# Reshaping an antibody against a Methanobacterium DUF2769 protein

The target was a DUF2769 domain-containing protein from Methanobacterium: MDKFEEALENVNSMAADERDKAIQNYKDSCICHTCASYTECSKDANEKLFCVTGKSNNCITELKGCECPACPLARSLDVGIVHNAYCLNGSEMEQR

The starting antibody Fv, numbered sequentially along each chain, was: VH: QVQLVQSGAEVKKPGASVKVSCKASGYTFTSYFMNWMRQAPGQGLEWMGWIYAGSGVTTYADKFQGRVTFTLDTSISTAYMELSRLRSDDTAVYYCARGDHRLGLALDYWGQGTLVTVSS VL: DVVMTQSPLSLPVTLGQPASISCRSSQSLVVGEGKTFLHWYLQKPGQSPQLLIYLASNRFSGVPDRFSGSGSGTDFTLKISRVEAEDVGVYYCMQTYLSPPTFGQGTKLEIK

Structure prediction before any mutation:
């Protein structure tokens, strides 16, 4: 089990309120909002952490650039290189 | 003005531990990686690992796995590197450096280095 | 681990002449058609390393325009168009594409 899978398993094993807080902490570390593909729709919906959550819910429909390969959160968990563009292609687990 | 200031030189005996600090200023500490490198006398640079200051998640180079620990005190924007079970071939200058995701994780600012001498 | 191989390891240069340093990686450092995770540093005598070039070809802030980087895939070059006395030191390439990040062995530039 790699670092990304371990992080997911840890989050998924938490009680609901602990899990929501952990997810928000990950979102706070996320740089998706700096990406050229990120939209006002995404901002208003607080869409982030696509490497975990998967495709944008119809707020991002066109790839105008990708910051995943340089994302600190993704790279700290050893993802973002082989799979990327999570907002359009699905989560890390979905792309595996 | 991004600045990384490291703790002073240390002299240690084999078997001891050393803890080097790296105090950051001039930027949002929790948004960047902190990397640790070492350089033995007359030798090249060796990457020891990194810690993402936003999450505390660490990666250690295999050579140091089990002997090195990176920690943070985010209230004072400081990173720490502790190396245990020191040997004479651990004598080196130890550097911290900021990993900048905007630059593809290049090491854009470096500390001044901390000489650790291990001798009996 | 990705092995970074520099050549030459020692580079004596006449002041005012160009210099070129090669770095070769054991694996491609390009994500698709995107960024190339290759960086160059200079360590002047008695100093900490300093960033010169990031992502293969971008000069870091304050770096003179006589420094340029090029290459993609596995072969990379750092060029100095006109060597000055302050350019003396050891040059390192570094990859951040795969964990662990790795450095080349260094190239010592000296004025002859």
């Amino acid at each position: 089990m790699d670092k990304f899978e371990e992080a997911l398993e840890n989050v998924n094993s938490m009680a609901a309120d602990e899990r929501d807080k952990a997810i928000q902490n990950y979102k706070d570390s996320c740089i998706c909002h700096t990406c050229a593909s990120y939209t006002e729709c995404s901002k208003d919906a607080n869409e982030k952490l696509f490497c975990v959550t998967g495709k944008s819910n119809n707020c991002i429909t066109e790839l105008k650039g990708c910051e995943c390969p340089a994302c600190p959160l993704a790279r700290s968990l050893d993802v973002g290189i082989v799979h990327n563009a999570y907002c359009l292609n699905g989560s890390e687990m979905e792309q595996r | 003005q991004v600045q990384l200031v490291q703790s002073g030189a240390e002299v240690k005996k084999p078997g001891a531990s050393v803890k080097v600090s790296c105090k950051a200023s001039g930027y949002t500490f929790t948004s960047y990686f902190m990397n640790w490198m070492r350089q033995a006398p007359g030798q090249g640079l060796e990457w020891m690992g990194w810690i993402y200051a936003g999450s505390g998640v660490t990666t250690y180079a295999d050579k140091f796995q089990g002997r090195v620990t990176f920690t943070l005190d985010t209230s004072i924007s400081t990173a720490y590197m502790e190396l245990s079970r020191l040997r004479s071939d651990d004598t080196a200058v130890y550097y911290c450096a900021r990993g900048d995701h905007r630059l593809g994780l290049a090491l854009d600012y470096w500390g001044q280095g901390t000489l650790v001498t291990v001798s009996s | 681990d990705v092995v970074m191989t520099q050549s030459p390891l020692s580079l004596p240069v006449t002041l005012g002449q160009p210099a070129s340093i090669s770095c070769r990686s054991s694996q491609s450092l390009v994500v698709g058609e995107g960024k190339t995770f290759l960086h160059w540093y200079l360590q002047k005598p008695g100093q900490s390393p300093q960033l010169l070039i990031y992502l293969a070809s971008n000069r870091f802030s304050g770096v003179p325009d006589r420094f340029s980087g090029s290459g993609s895939g596995t072969d990379f070059t750092l060029k100095i168009s006109r060597v000055e006395a302050e350019d003396v030191g050891v040059y390192y390439c570094m990859q951040t594409y795969l964990s662990p990040p790795t450095f080349g062995q260094g190239t010592k530039l000296e004025i002859k």

All structures and binding outcomes here were computed, not measured.

## 1. Heavy-chain His101

The predicted effect of isoleucine in place of heavy-chain His101 was strongly negative. In CDR-H3, the histidine had rested against the target's Ile31 and Pro72, whereas the variant could not be placed reliably. A flat, polar ring may suit that patch better than a branched hydrocarbon.

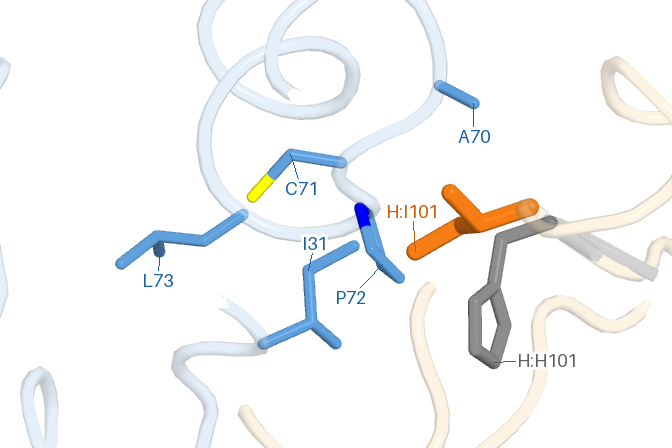
Isoleucine (orange) in place of heavy-chain His101 (gray), overlaid on the earlier pose, with target Ile31 and Pro72 (blue). Only one of the repeated predictions is pictured each time, with dashes for its possible hydrogen bonds; the discussion ignores those that don't recur across predictions.

## 2. Light-chain Tyr97

Phenylalanine in place of light-chain Tyr97 resulted in stronger predicted binding and was carried forward. Both CDR-L3 residues touched target Ile81 and hydrogen-bonded to target Arg75 through their backbone. The unchanged contacts did not explain the gain, though a ring without a hydroxyl may better suit the nonpolar Ile81.

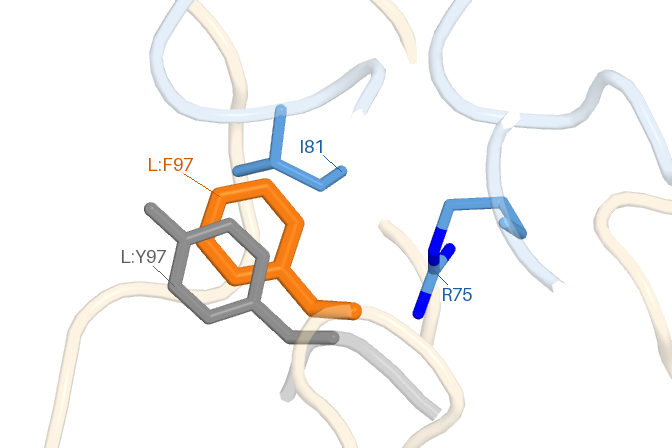
Phenylalanine in place of light-chain Tyr97, with target Arg75 and Ile81.

## 3. Light-chain Phe37, Leu98 and Ser99

With leucine in place of light-chain Phe37 and alanines in place of light-chain Leu98 and Ser99, the antibody was expected to bind far less tightly than the best design so far. Phe37 had covered target Pro69 and Ala70, while the other two only grazed the target around Arg75. No dependable complex emerged, and the replacements' effects could not be separated.

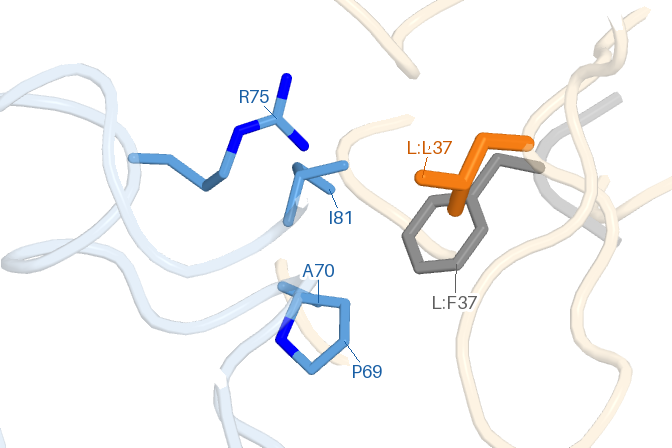
Leucine in place of light-chain Phe37, with target Pro69, Ala70, Arg75 and Ile81.

## 4. Heavy-chain Tyr52

Phenylalanine in place of heavy-chain Tyr52 left predicted binding about as it was. The CDR-H2 ring still lay against target Ser29, Pro72, Leu73 and Ser76, but the hydrogen bond to Ser29's backbone disappeared. The ring therefore seemed to matter more than its hydroxyl. Tyrosine stayed.

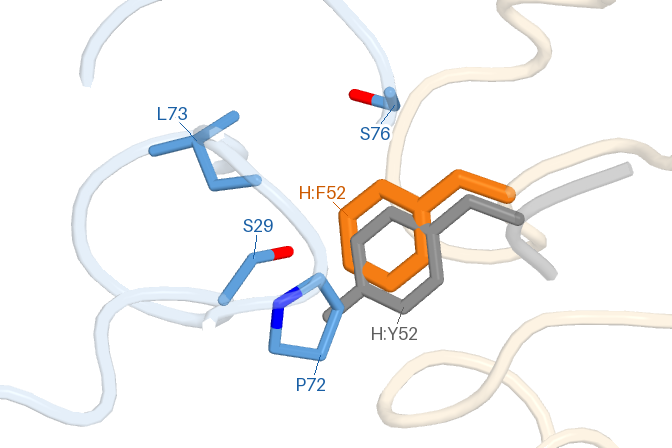
Phenylalanine in place of heavy-chain Tyr52, with target Ser29, Pro72, Leu73 and Ser76.

## 5. Light-chain Val31, Phe37 and Phe97

The complex with light-chain isoleucine in place of Val31, leucine in place of Phe37 and tyrosine in place of Phe97 was predicted to be looser. Ile31 kept target Pro69 and added Ile81, and Tyr97 preserved its position's contacts. Leu37, however, lost target Pro69 and Ala70, only brushing Arg75 and Ile81. Heavy-chain Tyr52 also lost target Ser29 and Leu73, suggesting a disturbance across the interface.

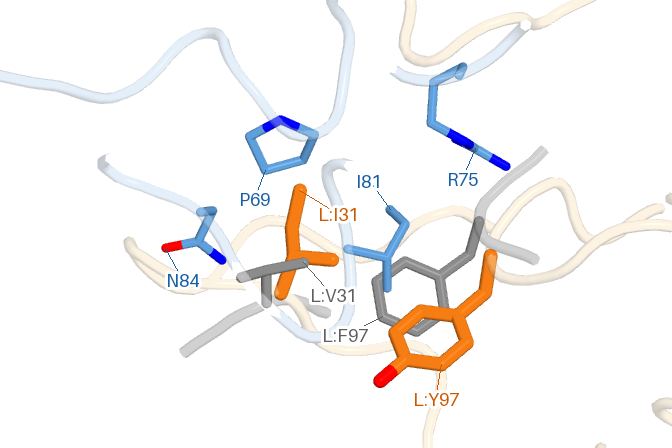
Tyrosine and isoleucine in place of light-chain Phe97 and Val31, with target Pro69, Arg75 and Ile81.

## 6. Heavy-chain Leu105

Aspartate went in place of heavy-chain Leu105, and predicted affinity fell sharply. This CDR-H3 leucine had leaned on target Arg75. An acid might seem a natural partner for arginine, but the variant had no convincing binding arrangement. Leucine's nonpolar shape may have been what suited this spot.

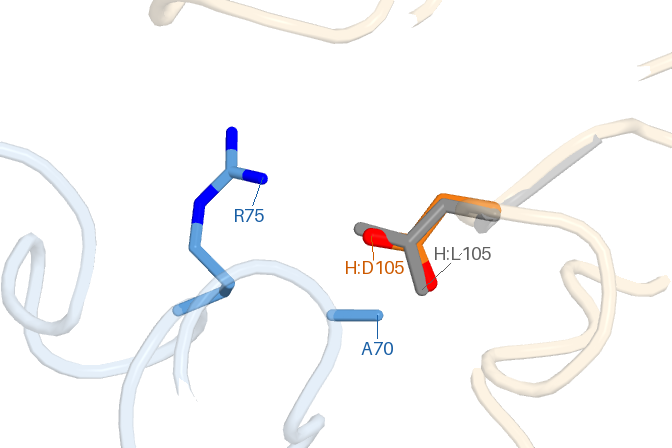
Aspartate in place of heavy-chain Leu105, overlaid on the earlier pose, with target Ala70 and Arg75.

## 7. Heavy-chain Thr59 and His101, light-chain Thr96

Tyrosine in place of heavy-chain Thr59, phenylalanine in place of heavy-chain His101 and glycine in place of light-chain Thr96 had a strongly negative effect on modelled binding. The threonines had hydrogen-bonded to target Lys3 and Arg75, respectively, and His101 had met target Ile31 and Pro72. The new contacts were uncertain. Added bulk, lost polarity or a floppier backbone could each have contributed.

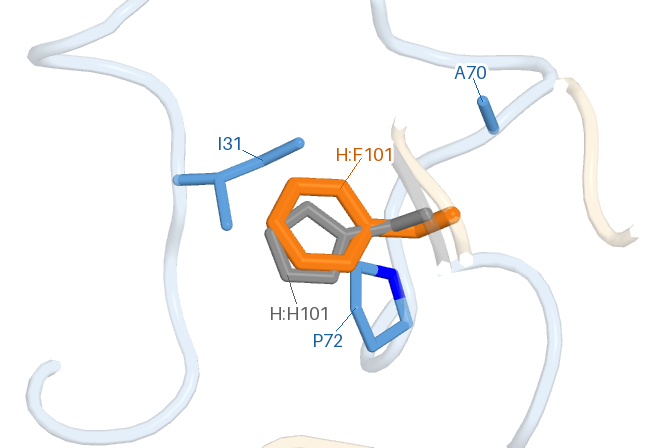
Phenylalanine in place of heavy-chain His101, with target Ile31, Ala70 and Pro72.

## 8. Heavy-chain Leu105

The computed consequence of tyrosine in place of heavy-chain Leu105 was greatly weakened binding. Leucine had fitted against target Arg75, but tyrosine yielded no trustworthy structure. Its larger, rigid ring may have crowded the site.

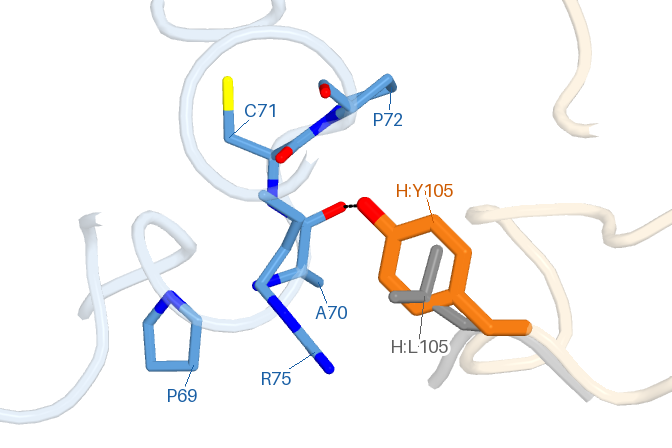
Tyrosine in place of heavy-chain Leu105, with target Ala70, Pro72 and Arg75.

## 9. Heavy-chain Thr59, light-chain Thr96 and Leu98

With isoleucine in place of heavy-chain Thr59, serine in place of light-chain Thr96 and asparagine in place of light-chain Leu98, the antibody was predicted to bind much less tightly. Its placement was unresolved. Isoleucine lacks a hydroxyl for Thr59's bond to target Lys3, and the light-chain replacements may have unsettled the loop beside target Arg75, but none was tested alone.

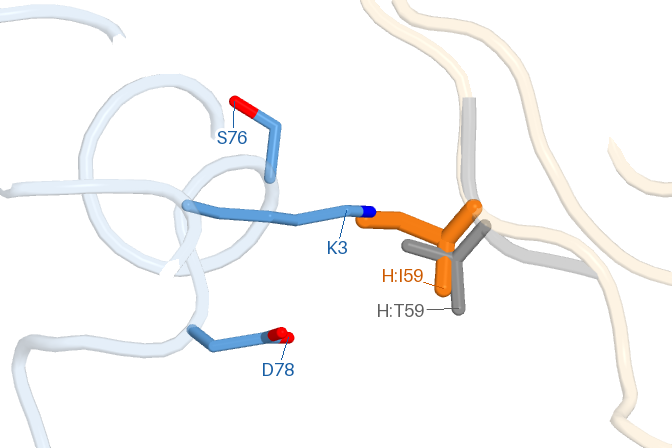
Isoleucine in place of heavy-chain Thr59, overlaid on the earlier pose, with target Lys3, Ser76 and Asp78.

## 10. Heavy-chain Leu105

Proline in place of heavy-chain Leu105 greatly weakened predicted binding, leaving no reliable picture of the contact with target Arg75. Proline constrains the backbone, but since aspartate and tyrosine also fared badly, the simpler inference was a preference for leucine's size and nonpolar shape.

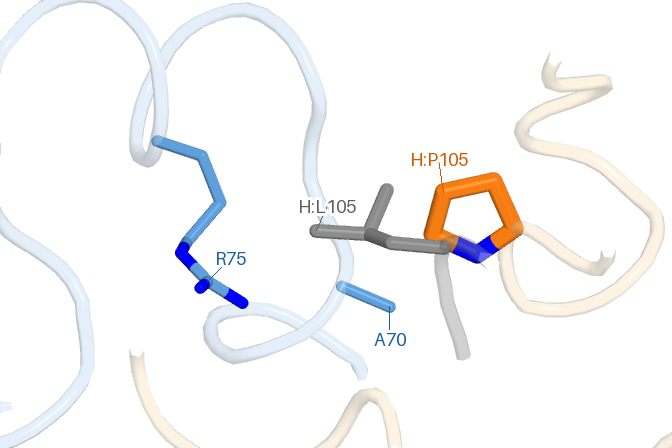
Proline in place of heavy-chain Leu105, with target Ala70 and Arg75.

## 11. Heavy-chain Trp50

The complex bearing glutamate in place of heavy-chain Trp50 was expected to be far looser, and its geometry was uncertain. The CDR-H2 tryptophan had only skimmed target Arg75, so direct contact hardly explained the loss. Its large ring may have supported the surrounding loops.

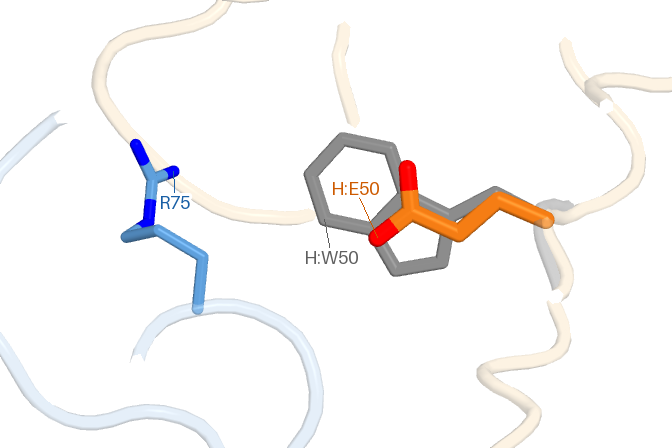
Glutamate in place of heavy-chain Trp50, overlaid on the earlier pose, with target Arg75.

## 12. Heavy-chain Val57

Isoleucine went in place of heavy-chain Val57, and computed affinity rose. The CDR-H2 side chain still met Ser76 and Leu77 on a target helix, where an extra carbon may have improved the fit. Heavy-chain His101 also gained contact with target Ala70. This became the best design so far, retaining light-chain Phe97.

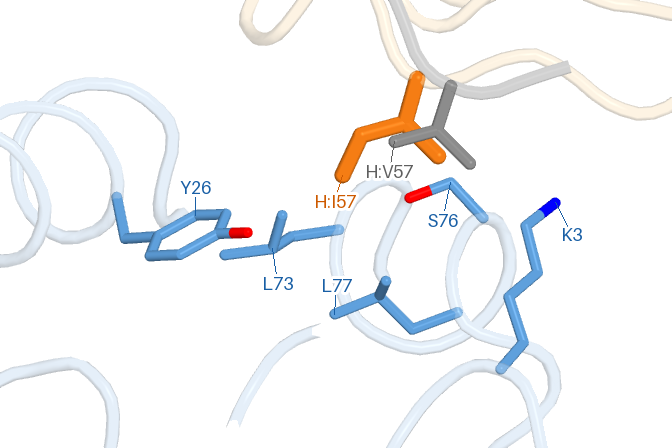
Isoleucine in place of heavy-chain Val57, with target Tyr26, Ser76 and Leu77.

## 13. Heavy-chain Phe33

The effect of alanine in place of heavy-chain Phe33 on predicted binding was strongly negative. The CDR-H1 ring had spanned target Pro72, Arg75 and Ser76. Alanine's lone methyl group made no lasting contact, and heavy-chain His101 lost target Ala70, though these losses alone did not establish the cause.

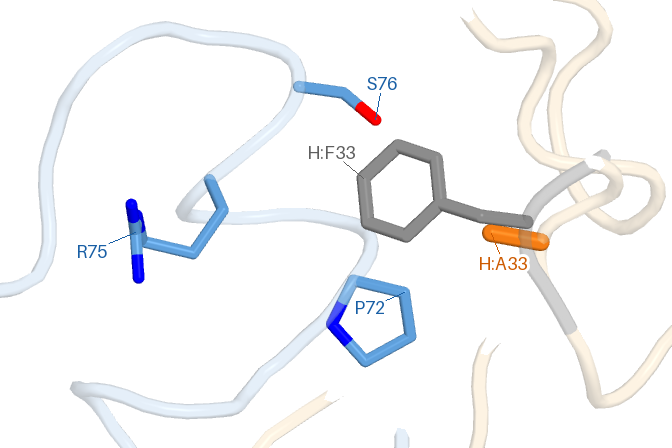
Alanine in place of heavy-chain Phe33, with target Pro72, Arg75 and Ser76.

## 14. Heavy-chain Phe33

Proline in place of heavy-chain Phe33 led to weaker modelled binding than the best design so far. It reached target Pro72 but no longer Arg75 or Ser76. The setback was smaller than with alanine, and backbone strain may have played a part.

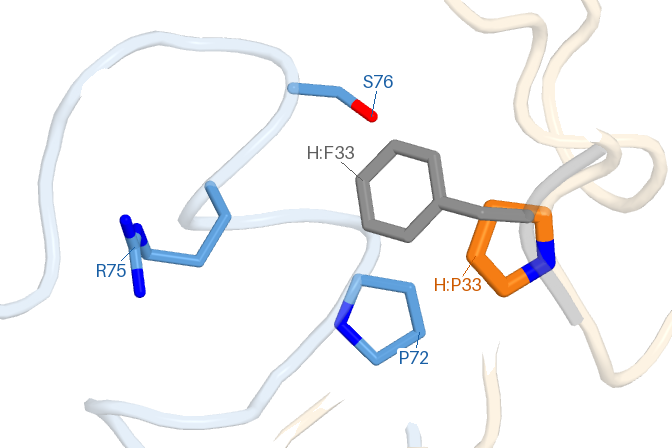
Proline in place of heavy-chain Phe33, with target Pro72, Arg75 and Ser76.

## 15. Light-chain Phe37

With leucine in place of light-chain Phe37 as the only replacement, the antibody was predicted to bind far less tightly. This CDR-L1 position traded target Pro69 for glancing contacts with Arg75 and Ile81. As in design 5, heavy-chain Tyr52 lost target Ser29 and Leu73. Aromatic rings stack well on proline, and that pairing may have steadied the antibody's orientation.

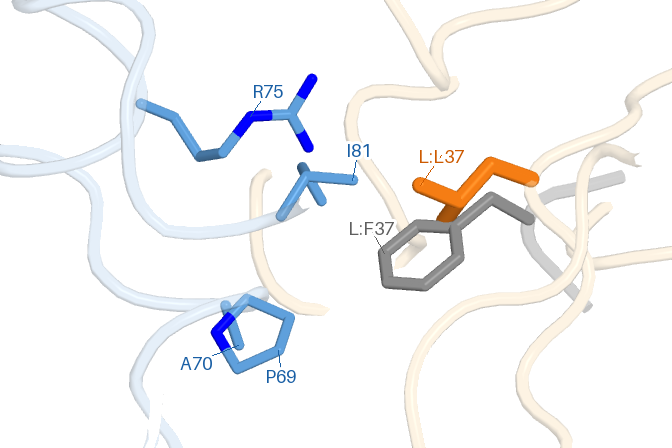
Leucine in place of light-chain Phe37, with target Pro69, Ala70, Arg75 and Ile81.

## 16. Heavy-chain Phe33

Threonine in place of heavy-chain Phe33 left computed binding roughly unchanged and was not kept. It only grazed target Pro72, giving up Arg75 and Ser76, and heavy-chain His101 lost target Ala70. These losses resembled alanine's, so contacts did not explain the different outcomes. An aromatic ring appeared dispensable here.

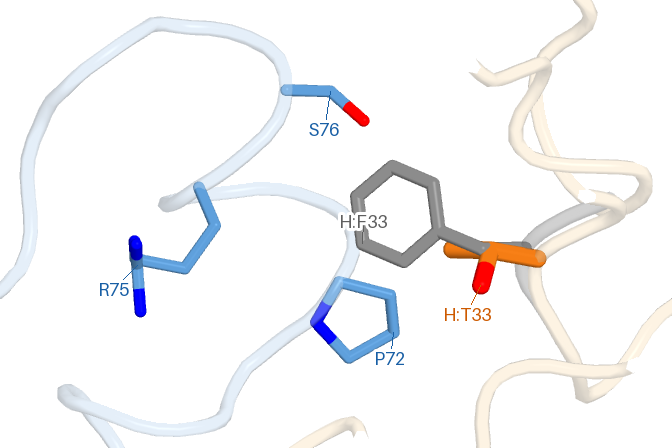
Threonine in place of heavy-chain Phe33, with target Pro72, Arg75 and Ser76.

## 17. Heavy-chain Phe33, light-chain Gly32 and Ser99

The complex with methionine in place of heavy-chain Phe33, serine in place of light-chain Gly32 and threonine in place of light-chain Ser99 was predicted to be tighter. Met33 kept only target Pro72. Ser32 hydrogen-bonded to target Asn84, where glycine had had no regular partner, and Thr99, like serine, lightly touched target Arg75 and Asp78. The new bond may have helped, but no replacement could be credited alone. All three were carried forward.

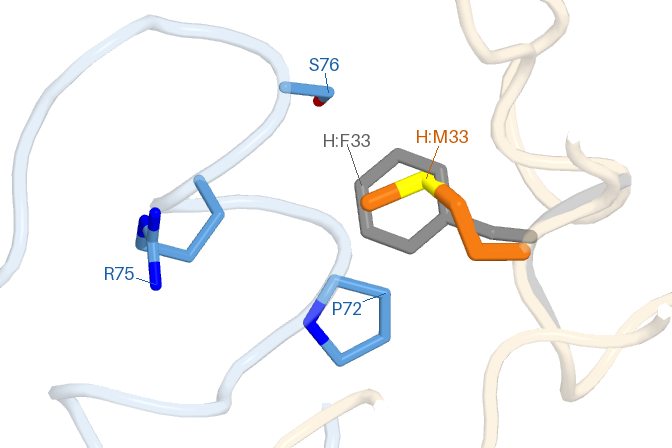
Methionine in place of heavy-chain Phe33, with target Pro72, Arg75 and Ser76.

## 18. Light-chain Glu33

Phenylalanine went in place of light-chain Glu33, and predicted affinity fell. The CDR-L1 residue kept its contact with target Cys66 and added Leu63, so contacts did not account for the decline. A charged, water-friendly side chain may suit this position better.

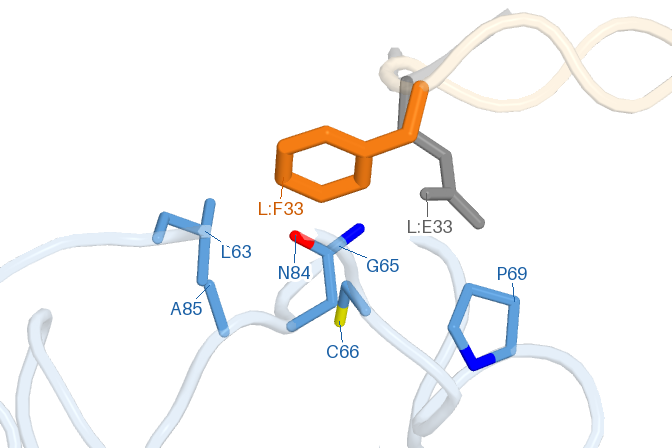
Phenylalanine in place of light-chain Glu33, with target Leu63, Cys66 and Asn84.

## What this target wants from a binder

Design 17 was the best overall, with far better predicted binding than the start. It carried heavy-chain Met33 and Ile57 and light-chain Ser32, Phe97 and Thr99.

Its sequence was: VH: QVQLVQSGAEVKKPGASVKVSCKASGYTFTSYMMNWMRQAPGQGLEWMGWIYAGSGITTYADKFQGRVTFTLDTSISTAYMELSRLRSDDTAVYYCARGDHRLGLALDYWGQGTLVTVSS VL: DVVMTQSPLSLPVTLGQPASISCRSSQSLVVSEGKTFLHWYLQKPGQSPQLLIYLASNRFSGVPDRFSGSGSGTDFTLKISRVEAEDVGVYYCMQTFLTPPTFGQGTKLEIK

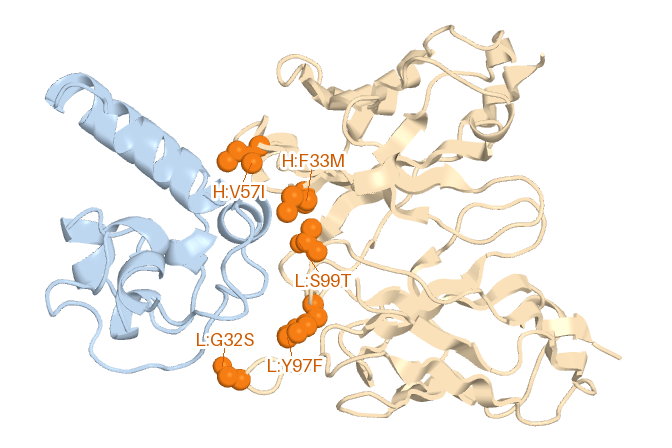
The final complex, with the target pale blue, the antibody pale orange and side chains that differ from the start as orange spheres.

Around the target's Pro72 to Leu77 helix, the predictions favored well-fitted rings and nonpolar side chains on the heavy chain: tryptophan at 50, an aromatic at 52, isoleucine at 57, histidine at 101 and leucine at 105. Heavy-chain position 33 accepted phenylalanine, threonine or, alongside other replacements, methionine. On the light chain, they favored phenylalanines at 37 and 97, against target Pro69 and Ile81.

Polar links completed the modelled interface. Heavy-chain Thr58 and Thr59 hydrogen-bonded to target Lys3, the backbones of light-chain residues 96 and 97 to target Arg75, and light-chain Ser32 to target Asn84. Light-chain Lys35 formed a salt bridge with target Glu67.

The predictions disfavored acids at heavy-chain 50 and 105, despite the nearby target arginine. They also went against tyrosine or proline at heavy-chain 105, alanine or proline at heavy-chain 33, phenylalanine at light-chain 33, and exchanging the rings of heavy-chain His101 or light-chain Phe37 for branched hydrocarbons.